Scientist: The target is a Bacteroidota protein annotated as Bacteriocin-protection, YdeI or OmpD-Associated, possibly just one domain: MEKPLIDKKYLLEKFPGKGGWTYAIIPEVLQDKHAHFGWVKVKGFIDDFELKSYRLMPMGNGMLFLPVRAEIRKKIGKKDGDWVHVKLFADNDALEIPKELMLCLEDEPQALKNFLTYTESEQKAYIDWILGAKKEETRIERMAETVNKVLKGLKWKS

The starting design is a 92-residue minibinder: MRIYTKEELEKVYDEIMKAIKPSIYGDAKLLVLDYLIFVMSKMVEGSNDAEAIEFFIKQVKKLKKEYGSLDPEFDEVASTLIEEAEERLKAR

Computed backbone of the complex, before any changes:
Amino acid sequence: MEKPLIDKKYLLEKFPGKGGWTYAIIPEVLQDKHAHFGWVKVKGFIDDFELKSYRLMPMGNGMLFLPVRAEIRKKIGKKDGDWVHVKLFADNDALEIPKELMLCLEDEPQALKNFLTYTESEQKAYIDWILGAKKEETRIERMAETVNKVLKGLKWKS
Amino acid sequence: MRIYTKEELEKVYDEIMKAIKPSIYGDAKLLVLDYLIFVMSKMVEGSNDAEAIEFFIKQVKKLKKEYGSLDPEFDEVASTLIEEAEERLKAR
């Protein structure tokens, strides 16, 4: 059973000034010094709203904040000054497009466009297939085949 | 409090933009875009450095043009920050 990073109530706050964002400070979670900008990839819930492929982001003072976008605020009926229940888990399953695959897709713009319209699950199927190869030559061949199939609009198991 | 130069702003812009291009897709892209303009706005907050403020305005206008149609909240925040920064340049 997966243990949450946090499961507590937090105050929604708003950065001062016009154009200020609504957020919750999450002091219990530490920055990931090995991640890009120290972001922490998370999933979970804010009240009844499911968070998918979300991130805790550094404030510049060593703490992380959870941004709460307008769409979420409308659905949970909350605003700055309100308390929200936040339950977060590490999102170790967050999908990363391999750099070499991205370069191959960029060399074929229509394939890149098609690939970016696929669901995360559809993208993962190709990525897992490519990364499942033990030899570099096989990974390169699978990347080339991926580009060709995606150019035709094909999913991995289609 | 701290006054950031144009070069320091440009470094942060370039580093965050790397996260958008090679590894970000779908819902996470909007979060990274929000973070980019947030960080830059904090870096120019209170600045009198015209080059830094002009760089900020230029980049946020580019981002608004490219991504503003994807998200009304991003579009509105970008517009607000541009207007405030332009007023600060005029007040110099």

How does it sit?

Colleague: Binder helix 2 lies at the centre, with Tyr35 against target Trp39, Met57, Pro58 and Phe65, and Ile37 and Phe38 against target Trp21. Helix 1 covers target His36 and Phe37, while binder Asp34, Asp71 and Glu73 form salt bridges with target Arg69. All structures and effects on binding here are computed estimates, untested by experiment.

Scientist: What happens with E15Q+K21Y+D34M+E73L?

Colleague: It ranks far lower than its parent, the starting design, and gives no reliable pose. Binder Asp34 and Glu73 become hydrophobic, removing two charged partners of target Arg69. That is a plausible cause, though the four edits cannot be separated.

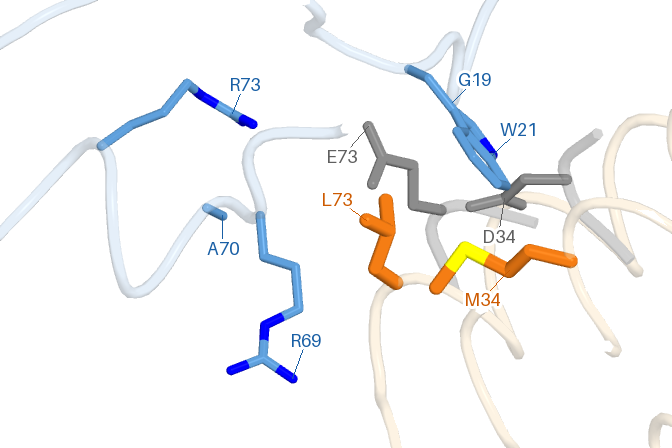
E73L and D34M near target Trp21, Arg69 and Arg73, with old side chains gray, new ones orange and target residues blue. Dashes in these pictures mark polar contacts in a single prediction; only those that persist from model to model count as bonds in the text.

Scientist: And F38W, in helix 2?

Colleague: The ranking hardly moves. Tryptophan touches the same target residues as phenylalanine, Phe15, Trp21 and Phe65, so the larger ring seems to fit without adding much. Binder Glu73 loses its bridge to target Arg69. The parent stays.

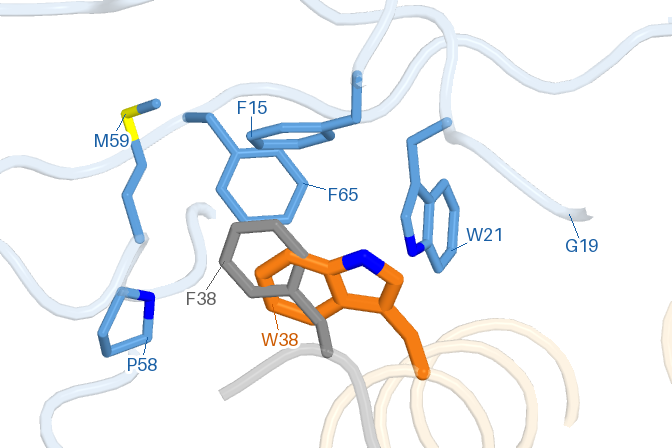
F38W beside target Phe15, Trp21 and Phe65.

Scientist: What about E15D+K21G+L31Q+F38G?

Colleague: This variant is inferior by the score, and its placement is uncertain. Glycine removes binder Phe38's ring and tends to loosen helices, while glutamine puts a polar group where binder Leu31 meets target Tyr54, Pro67 and Arg69. Either could contribute.

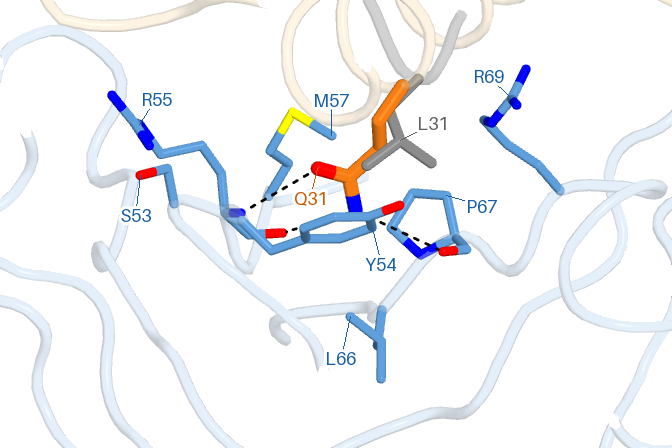
L31Q among target Tyr54, Pro67 and Arg69.

Scientist: How does the loop edit I24K fare?

Colleague: It ranks level with the parent and is not kept. The isoleucine only grazes target Arg55, whereas lysine rests against target Glu120, without a salt bridge despite their opposite charges.

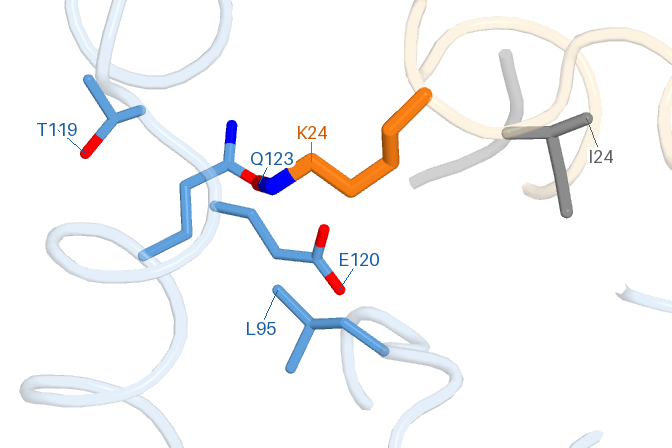
I24K near target Glu120 and Gln123, with the old binder overlaid on the new pose.

Scientist: And I16L+D34S+D71W?

Colleague: That is predicted to diminish binding sharply, and no dependable pose emerges. Binder Asp34 and the loop's Asp71 both lose the charge that pairs with target Arg69. This probably matters more than reshaping binder Ile16 against target Phe37.

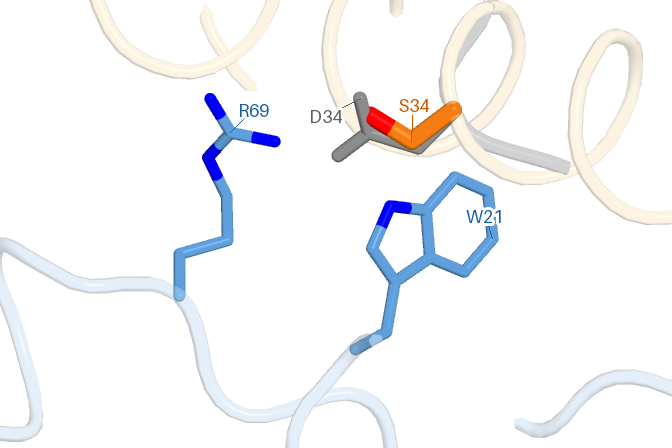
D34S by target Trp21 and Arg69, with the variant overlaid on the earlier pose.

Scientist: What does T80A do in helix 4?

Colleague: Predicted binding is essentially unchanged, so the parent stands. Alanine touches target Lys18 as threonine does, and binder Glu83 gains a salt bridge to that lysine without evident benefit.

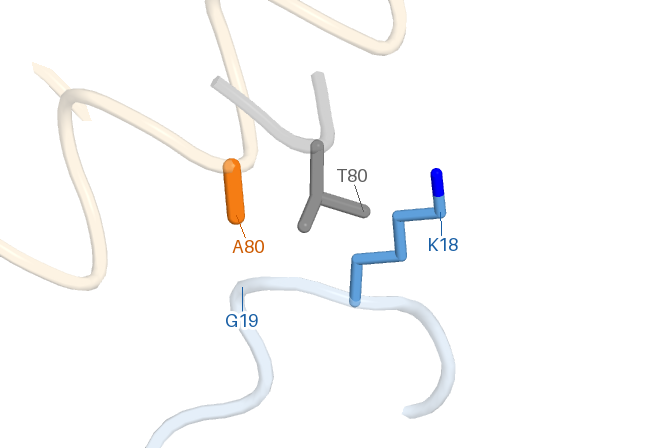
T80A beside target Lys18 and Gly19.

Scientist: And I37L, in helix 2?

Colleague: It ranks higher and becomes the parent. Both isomers lie against target Trp21. Leucine branches farther from the backbone, which generally suits helices and may fit that ring better, though the contacts alone do not explain the gain. Binder Glu73 even loses its bridge to target Arg73.

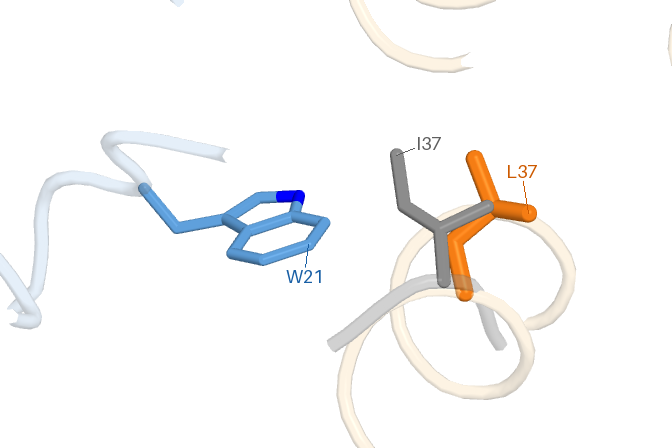
I37L against target Trp21.

Scientist: From there, what about Y25S+D34G+Y35F+F38Y?

Colleague: It ranks far lower, with no trustworthy pose. Binder Tyr35 loses the hydroxyl that likely makes its hydrogen bond to the backbone of target Pro58, while binder Phe38 gains one in an aromatic patch. Glycine also removes a partner of target Arg69. The blame cannot be divided.

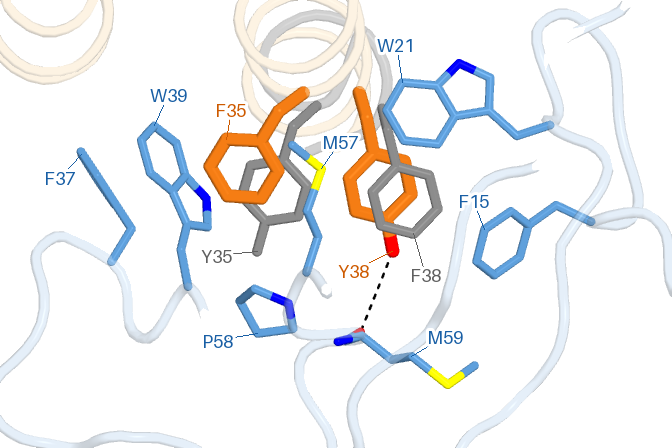
Y35F and F38Y among target Phe15, Trp21, Trp39 and Pro58.

Scientist: And Y25P+A28L+F38P+E73Y?

Colleague: The modelled interface deteriorates greatly, and the pose shifts. Binder Pro38, a likely helix breaker, keeps target Trp21 but loses Phe15 and Phe65. Binder Tyr73 touches target Arg69 without pairing with its charge, and binder Asp71's bridge disappears too. New contacts from helix 1 apparently cannot compensate.

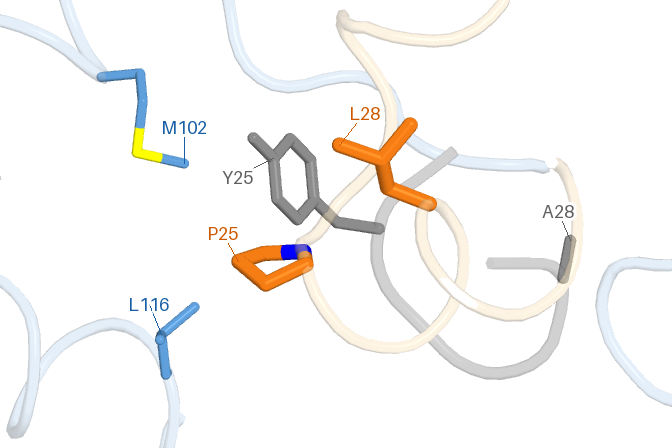
Y25P and A28L with target Met102 and Leu116, the old binder overlaid on the new pose.

Scientist: How about E15M+D34E+L37F?

Colleague: By the score, it is inferior. Binder Met15 still meets target Phe37, and binder Glu34 keeps the bridge to target Arg69 while touching Trp21. But the binder's new Phe37 has no steady contact, so losing leucine's fit against that tryptophan may be the cost.

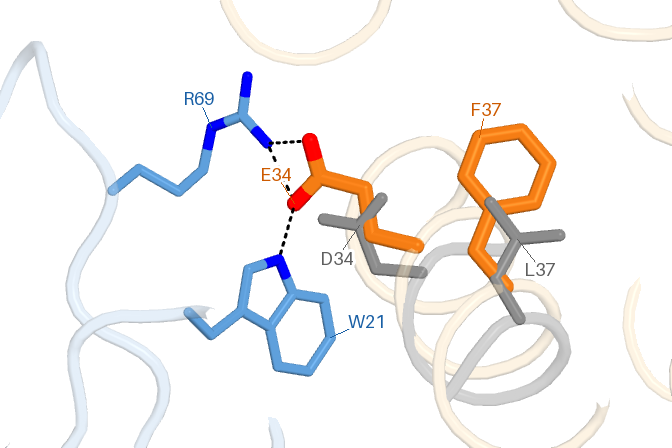
D34E and L37F near target Trp21 and Arg69.

Scientist: What comes of Y25S+V44I+A78S+T80A?

Colleague: It is predicted to boost binding, and all four edits carry forward. In the binder's loop, Tyr25 lies against target Ile97 and Leu116, whereas serine just brushes target Ser53. The pose shifts, and binder Glu15 regains a backbone hydrogen bond to target His36. Binder positions 44 and 78 make no lasting contact, and Ala80 still touches target Lys18. The repositioning may help, but no single edit earns the credit.

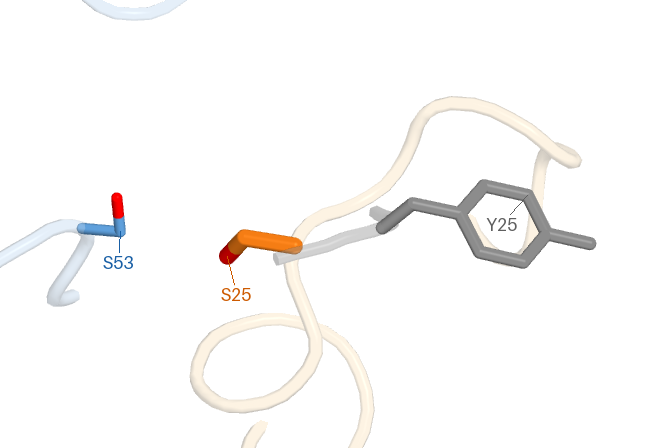
Y25S near target Ser53, with the old binder overlaid on the new pose.

Scientist: And T5S+G26L+P72E?

Colleague: This variant is superior by the score and becomes the parent. These positions, in a loop, helix 2 and helix 4, have no steady target contact before or after. Elsewhere, binder Asp34 gains contact with target Trp21, binder Ala80 leaves target Lys18, and binder Asp27 approaches the like-charged target Glu71. Those mixed changes do not clearly explain the result.

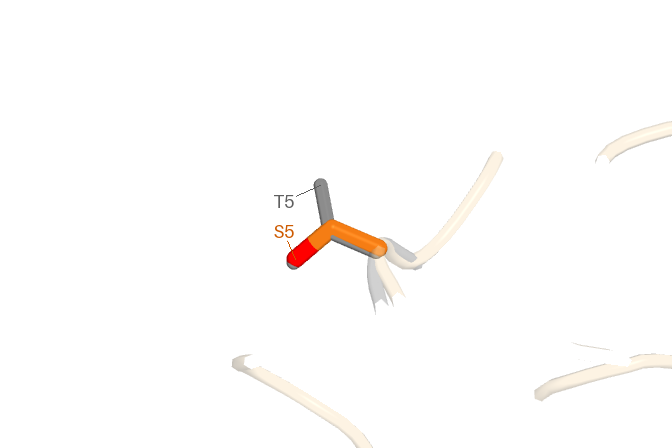
T5S, with the old binder overlaid on the new pose and no target residue close enough to draw.

Scientist: What about E73D, in helix 4?

Colleague: It ranks far lower. Aspartate keeps the bridge to target Arg73 and the hydrogen bond to target Ala70's backbone but, one carbon shorter, no longer bridges to Arg69. Since F38W loses that bridge harmlessly, wider changes may matter: despite gains along helix 2, binder Glu15 lets go of target His36 and Phe37, and binder Ile16 of target Trp39.

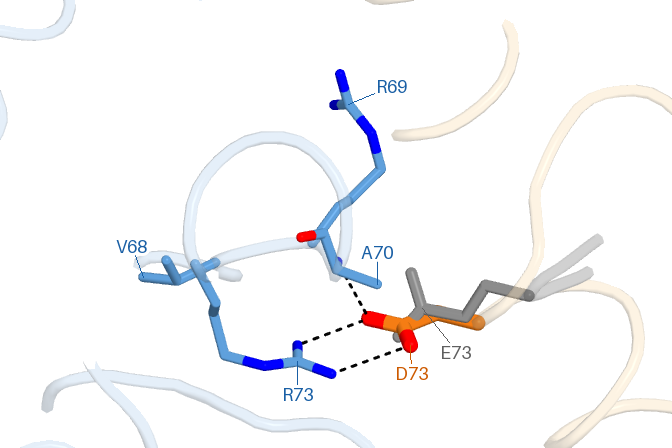
E73D beside target Arg69, Ala70 and Arg73.

Scientist: And V12Y+D27N+Y35V+D71E?

Colleague: It is far inferior by the score and cannot be placed with confidence. Asparagine removes the charge near target Glu71, but valine has neither binder Tyr35's ring nor its hydroxyl. That loss is a likely contributor, and lengthening binder Asp71 could also disturb its bridge to target Arg69.

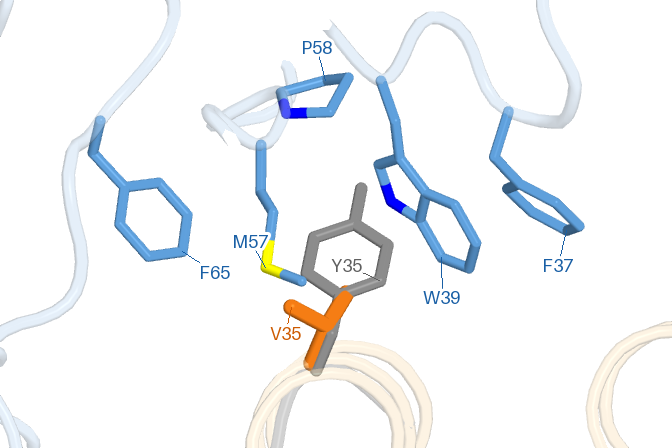
Y35V among target Trp39, Met57, Pro58 and Phe65, with the variant overlaid on the earlier pose.

Scientist: How does D27Y+F74Q+L81I fare?

Colleague: The modelled interface deteriorates markedly. Binder Tyr27 trades the nearby like charge for contacts with target Tyr54 and Arg69. In helix 4, however, Leu81 rests on target Lys18 and Trp21, while isoleucine only skims Gly19 and Trp21. Binder position 74 hardly reaches the target either way, so glutamine might instead disturb the binder's own packing.

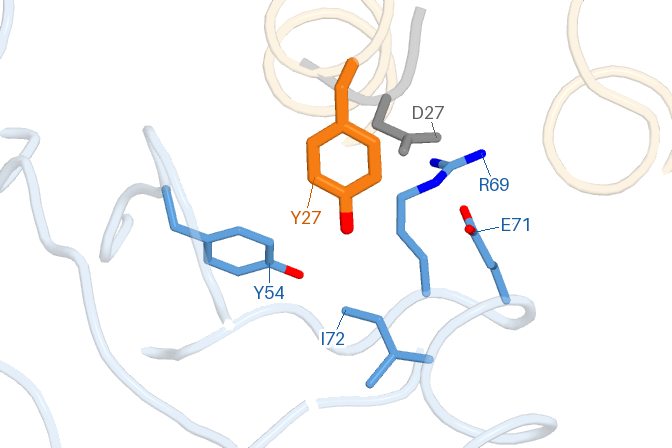
D27Y near target Tyr54, Arg69 and Glu71.

Scientist: Which design comes out best overall?

Colleague: The one carrying T5S+Y25S+G26L+I37L+V44I+P72E+A78S+T80A, which ranks far higher than the start and has a confidently predicted interface: MRIYSKEELEKVYDEIMKAIKPSISLDAKLLVLDYLLFVMSKMIEGSNDAEAIEFFIKQVKKLKKEYGSLDEEFDEVSSALIEEAEERLKAR

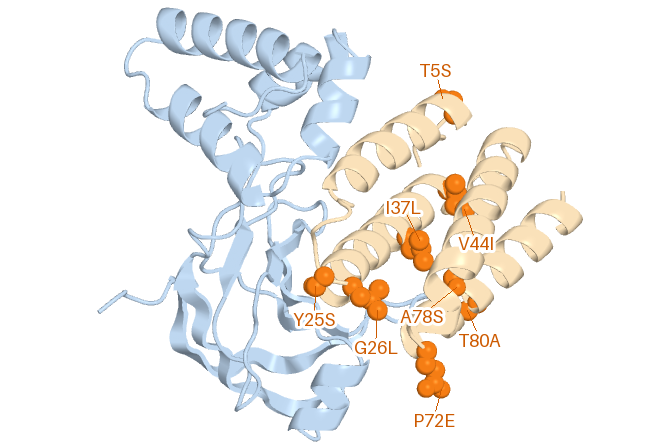
The final complex, target pale blue and binder pale orange, with side chains that differ from the start as orange spheres.

Scientist: So what does this target want from a binder?

Colleague: The predictions favor a hydrophobic face on helix 2: leucine at 31, tyrosine at 35 reaching target Pro58, and phenylalanine or tryptophan at 38. Around target Trp21 they favor binder Leu37, the only edit that helps in isolation, alongside Val77 and Leu81. Binder Glu15, Ile16 and Ala19 cover the target loop from His36 to Trp39.

They also favor acids around target Arg69, namely binder Asp34, Asp71 and Glu73, with glutamate's full length at 73. Variants that neutralize these acids, replace binder Tyr35 or put glycine or proline at 38 all rank lower. Those changes look best avoided, although each appears only alongside other edits.